# A nanobody against a DsrH/TusB sulfur relay protein

The surface this nanobody covers is formed by two short helical stretches and adjoining loops of a DsrH/TusB family sulfur relay protein from Kangiella. It mixes leucines and a proline with amide and acidic side chains.

Target sequence: MKTLYILNNPQLFNQCSSAMNEEDALLLIENAVLLSDQLEPRPNYFVLEEDLIARGLNNNLEWQTKNYEGFVQLTLDCDKSVSWL

Starting nanobody: QVQLQESGGGLVQAGGSLRLSCAASGHDISGYAVGWFRQAPGKEREFVGAINLLIDTTSYADSVKDRFTISRDNAKNTVYLEMNNLKPEDTAVYYCAAGRVLISRERLADSYDYWGQGTQVTVSS

All structures and outcomes here are model predictions, and none has been measured. Numbering runs sequentially along each chain rather than following an antibody scheme. Substitutions are always in the nanobody, and target residues are marked as such. Each mutant is made from and compared with the baseline, the best design so far.

## 1. N52D, I103S, S104P

In CDR2, N52 hydrogen-bonds to target Q38. In CDR3, I103 forms a backbone-to-backbone hydrogen bond with target Q38 and rests against target L39, while S104 grazes target E40. The mutant underperforms in silico and has no reliable binding pose. Lost nonpolar contact, a new charge near an acidic surface and a loop constrained by proline are all plausible causes.

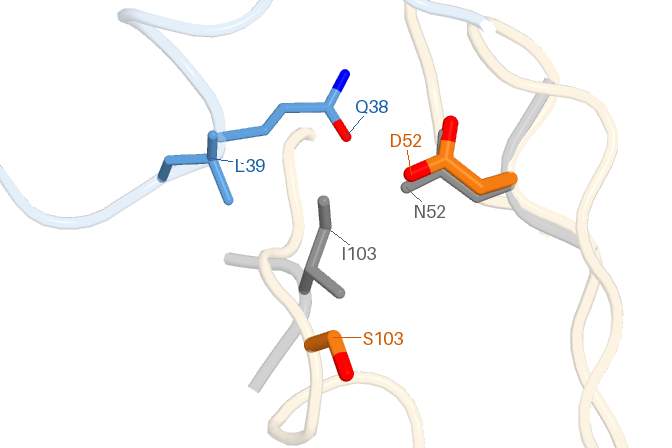
I103S and N52D overlaid on the baseline pose near target Q38 and L39, with old side chains gray, new ones orange and target residues blue. In every panel, a dashed line is a polar contact in that particular model; the description keeps to bonds found in a majority of the models.

## 2. V101R, I103G

V101 in CDR3 only brushes target Q38, while I103 lies against target L39. This pair is predicted to be harmful, and the model cannot place the nanobody with confidence. Glycine removes a side chain and may loosen the backbone that pairs with target Q38, although the arginine could also be responsible.

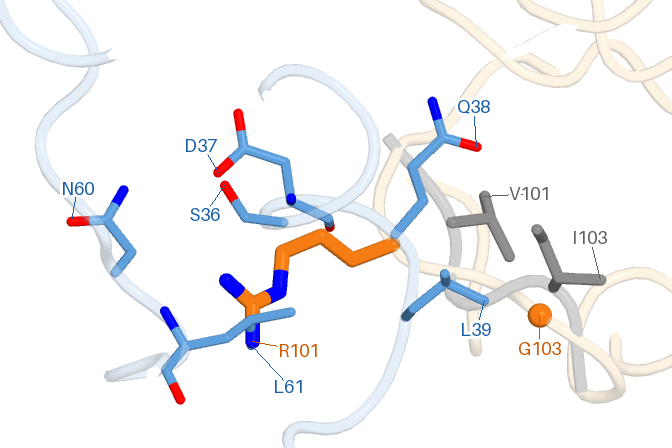
V101R and I103G overlaid on the baseline pose near target D37, Q38 and L39.

## 3. R100T

R100 in CDR3 forms a salt bridge with target D37. The threonine mutant outperforms the baseline in silico and replaces it. T100 sits against target D37 without the charge pairing, so the contacts alone do not explain the gain. An exposed salt bridge may repay little of the cost of desolvating and ordering an arginine.

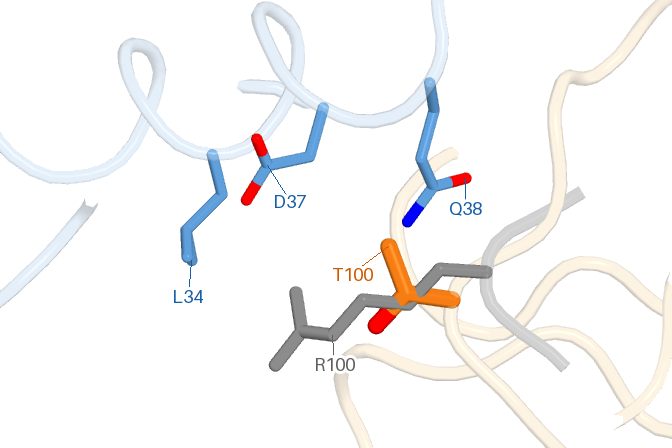
R100T beside target L34, D37 and Q38.

## 4. I55L, T100P

I55 in CDR2 lightly touches target P10, Q11, N14 and L35, and T100 leans on target D37. By the model, this mutant is far less likely to bind, and no dependable pose emerges. Proline, which lacks a backbone NH and restricts loop shape, is the likelier disruption, but the leucine is not tested separately.

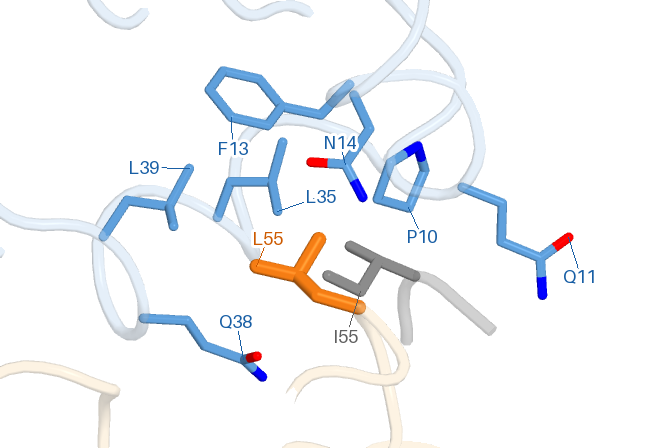
I55L near target P10, Q11, N14 and L35.

## 5. G31T, I55M

G31 in CDR1 hydrogen-bonds through its backbone to target Q38, and I55 has only glancing contacts. Together the substitutions are predicted to be helpful, and both are carried forward. T31 preserves the backbone bond, while M55 settles against target F13 and L35. Methionine's longer, flexible chain probably reaches this hydrophobic patch more easily, though threonine may contribute by steadying CDR1.

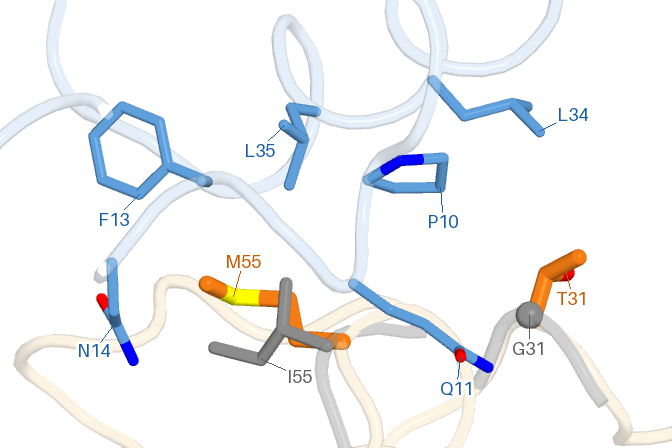
I55M and G31T, with target P10, F13, L34 and L35 among the residues drawn.

## 6. A33S, L108N

Neither A33 in CDR1 nor L108 in CDR3 has a persistent contact with the target. The model rates the mutant more likely to bind, and it becomes the baseline. S33 just reaches target Q38 and N108 stays clear of the interface, which leaves the gain largely unexplained.

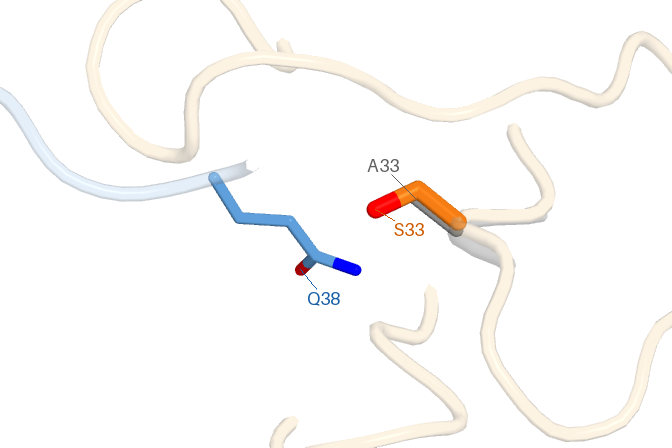
A33S beside target Q38.

## 7. T57V, L102M

T57 in CDR2 skims target N14, and L102 in CDR3 nestles against target Q38, L39 and E40. In silico, the mutant underperforms. V57 still skims target N14, but M102 now lies against target E40 and L61, and T100 loses its contact with target D37. Methionine appears to draw this part of CDR3 away from the seat that leucine fills.

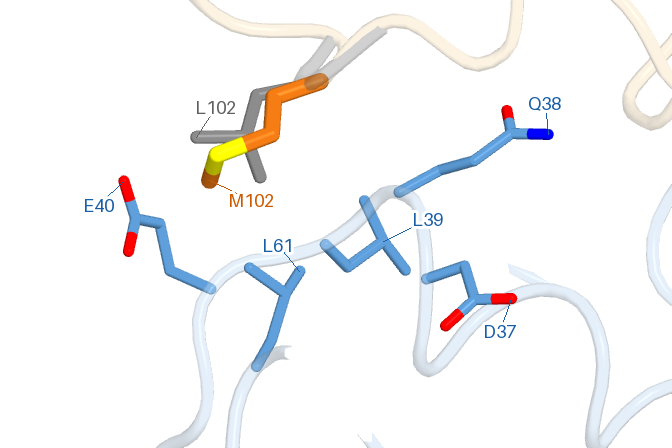
L102M among target D37, Q38, L39, E40 and L61.

## 8. N52Q, L54D

N52 hydrogen-bonds to target Q38, and nearby L54 fits among target P10, L34, L35 and Q38. The combination is predicted to be very harmful, leaving no trustworthy pose. Burying aspartate's charge in a mostly nonpolar site would be costly, and the longer glutamine may also misalign the hydrogen bond.

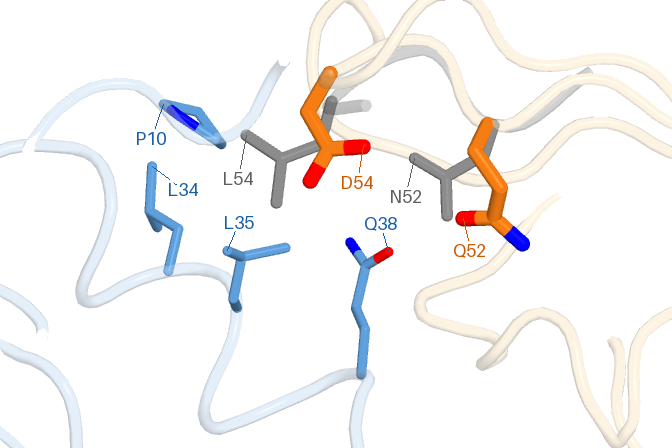
L54D and N52Q overlaid on the baseline pose near target P10, L34, L35 and Q38.

## 9. D56S, I103S

D56 in CDR2 rests on target Q11, while I103 covers target L39 and pairs with the backbone of target Q38. The double serine mutant is less likely to bind, by the model. S56 still meets target Q11. S103 keeps the backbone pairing and adds a hydrogen bond to the same residue's backbone, but no longer covers target L39. The extra polar bond seemingly cannot replace that hydrophobic contact, though S56 may share the blame.

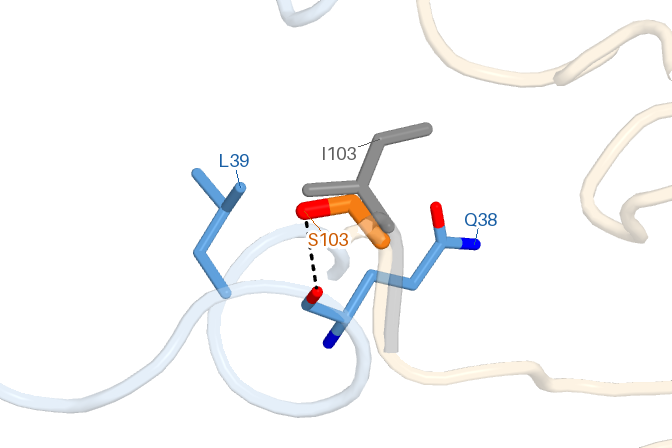
I103S beside target Q38 and L39.

## 10. L54Y, D56N, T100A

L54 occupies the site lined by target P10, L34 and L35, D56 contacts target Q11, and T100 contacts target D37. The mutant underperforms badly in silico and cannot be positioned reliably. Tyrosine may be too bulky for leucine's place, and alanine offers less surface to target D37, but the three effects cannot be separated.

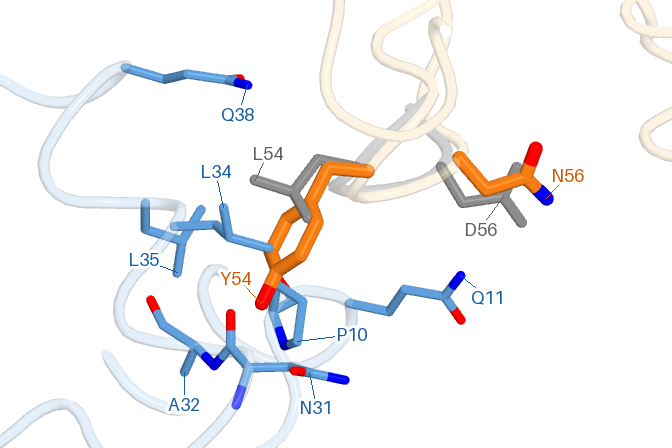
L54Y and D56N overlaid on the baseline pose near target P10, Q11, L34 and L35.

## 11. D56N, I103V, E106I

D56 lies against target Q11, I103 engages target Q38 and L39, and E106 in CDR3 has no lasting target contact. This mutant outperforms the baseline in silico, and all three substitutions are kept. N56 and V103 retain their predecessors' contacts and I106 makes no steady one, so the contacts reveal no clear cause. Removing two negative charges may suit a surface bearing target D37 and E40, while valine preserves isoleucine's nonpolar, beta-branched shape.

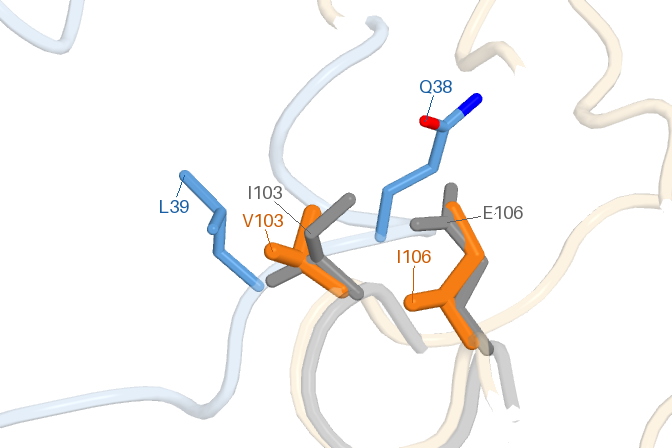
I103V and E106I, with target Q38 and L39.

## 12. N56Q, V103L

N56 touches target Q11, and V103 rests on target L39 while pairing with the backbone of target Q38. Although both substitutions are conservative, they are predicted to be strongly harmful together. The new residues keep those contacts, but a hydrogen bond that the baseline makes between S104 and target E40 disappears. Beta branching favors an extended backbone, so losing it at 103 may shift the neighboring serine.

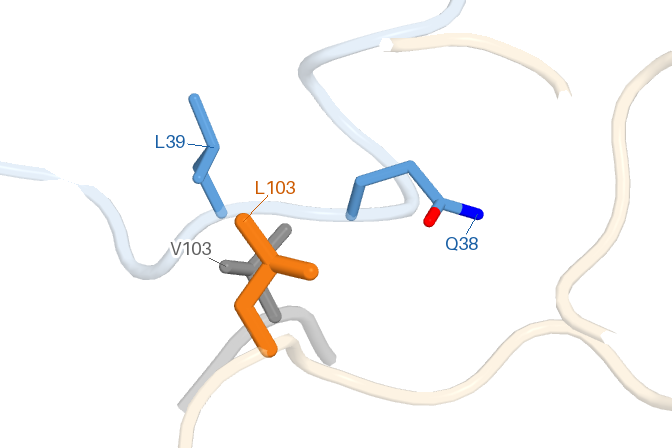
V103L beside target Q38 and L39.

## 13. T100H, V103S

T100 sits against target D37, and V103 against target L39. The model finds this mutant much less likely to bind. H100 makes no consistent contact, S103 keeps the backbone bond to target Q38 but leaves target L39, and S104 again loses its bond to target E40. CDR3 probably loosens at several points, with the backbone pairing unable to compensate.

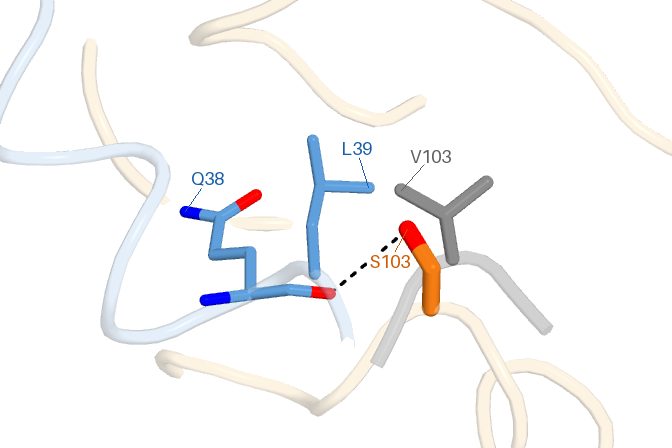
V103S beside target Q38 and L39.

## 14. T31G, M55I, N56D

These substitutions restore three starting residues. T31 bonds through its backbone to target Q38, M55 contacts target F13 and L35, and N56 contacts target Q11. The mutant underperforms by a wide margin in silico. G31 keeps the backbone bond, but I55 reaches target L35 without F13, and D56 merely grazes target Q11. A looser CDR2 fit is the likely reason, consistent with mutant 5.

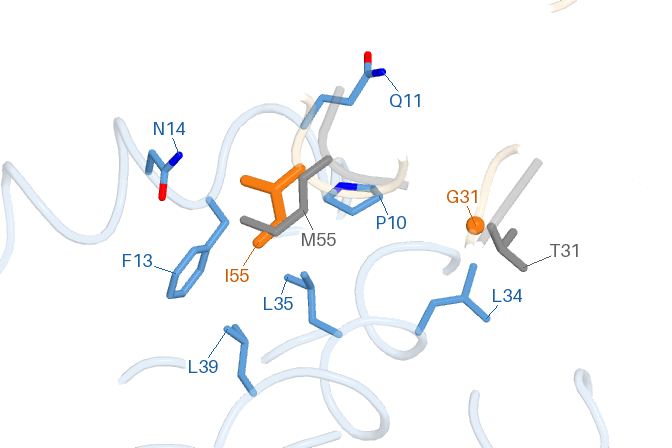
M55I and T31G, with target Q11, F13 and L35 among the residues drawn.

## 15. L54H, L102Y, V103Y

L54 fits against target P10, L34, L35 and Q38, while L102 and V103 together cover target Q38 through E40. Exchanging all three for aromatic residues is predicted to be highly harmful, and the binding pose becomes uncertain. Broad, rigid rings with polar groups probably fit poorly where aliphatic side chains sit.

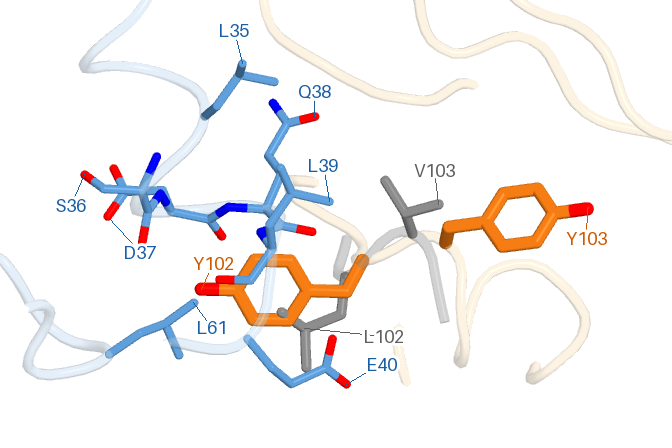
L102Y and V103Y overlaid on the baseline pose near target Q38, L39, E40 and L61.

## 16. L102I, V103L, S104W

L102 and V103 both contact target Q38 and L39, and S104 hydrogen-bonds to target E40. By the model, binding becomes far less likely, with no convincing pose. Tryptophan replaces the bonding hydroxyl with a large ring, and the other substitutions move beta branching from 103 to 102. Either change could unseat the loop.

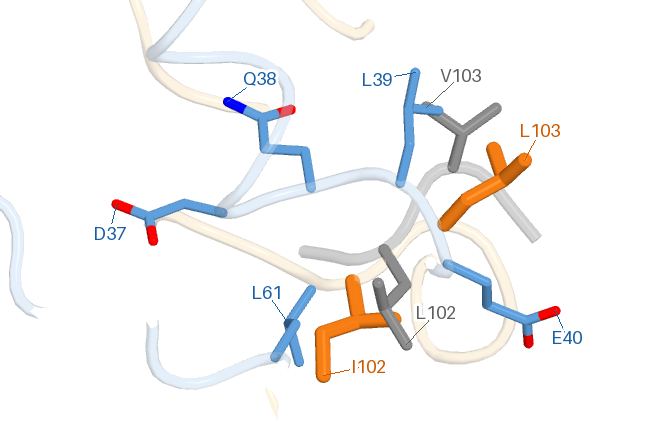
L102I and V103L near target D37, Q38, L39 and E40.

## 17. T31I, L54T, L102F

T31 supplies a backbone bond to target Q38, which L54 and L102 also touch as they lie against the nearby target leucines. This mutant greatly underperforms in silico, and the model settles on no reliable placement. Threonine may underfill the site at 54 and phenylalanine crowd the one at 102, while the effect of I31 is unknown.

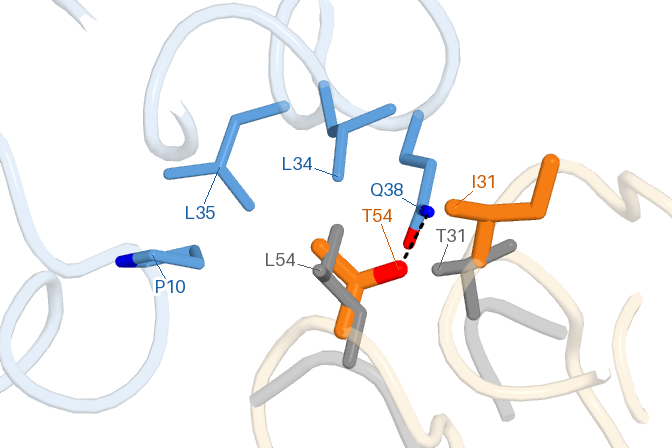
L54T and T31I overlaid on the baseline pose near target P10, L34, L35 and Q38.

## What the predictions favor

The best design overall is mutant 11, which carries G31T, A33S, I55M, D56N, R100T, I103V, E106I and L108N. It far outperforms the starting nanobody in silico, and its interface is modelled with confidence.

Final nanobody: QVQLQESGGGLVQAGGSLRLSCAASGHDISTYSVGWFRQAPGKEREFVGAINLLMNTTSYADSVKDRFTISRDNAKNTVYLEMNNLKPEDTAVYYCAAGTVLVSRIRNADSYDYWGQGTQVTVSS

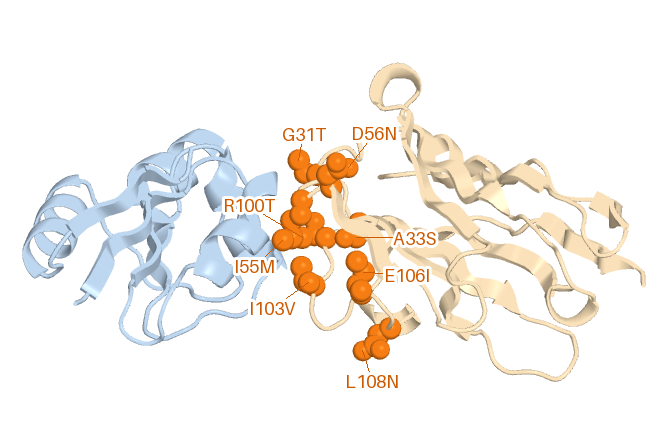
The final complex, with the target pale blue, the nanobody pale orange and side chains that differ from the start as orange spheres.

Target Q38 is the hub of this interface, hydrogen-bonding with the nanobody's N52 side chain and its backbone at 31 and 103. Around it, the predictions favor closely fitted nonpolar side chains: leucine at 54 against target P10, L34 and L35, methionine at 55 reaching target F13, leucine at 102 along target Q38 to E40, and a beta-branched residue such as valine at 103 on target L39. At the margins they favor compact, neutral polar residues, with asparagine at 56 on target Q11, threonine at 100 on target D37 and serine at 104 bonding to target E40.

The changes to avoid are charged, polar or aromatic replacements at 54, aromatic rings at 102 to 104, proline at 100 or 104, and glycine, serine or leucine at 103. These warnings all come from combined substitutions, so they are less certain position by position. The only substitution tested alone, R100T, suggests that this target can reward a compact neutral contact over a salt bridge.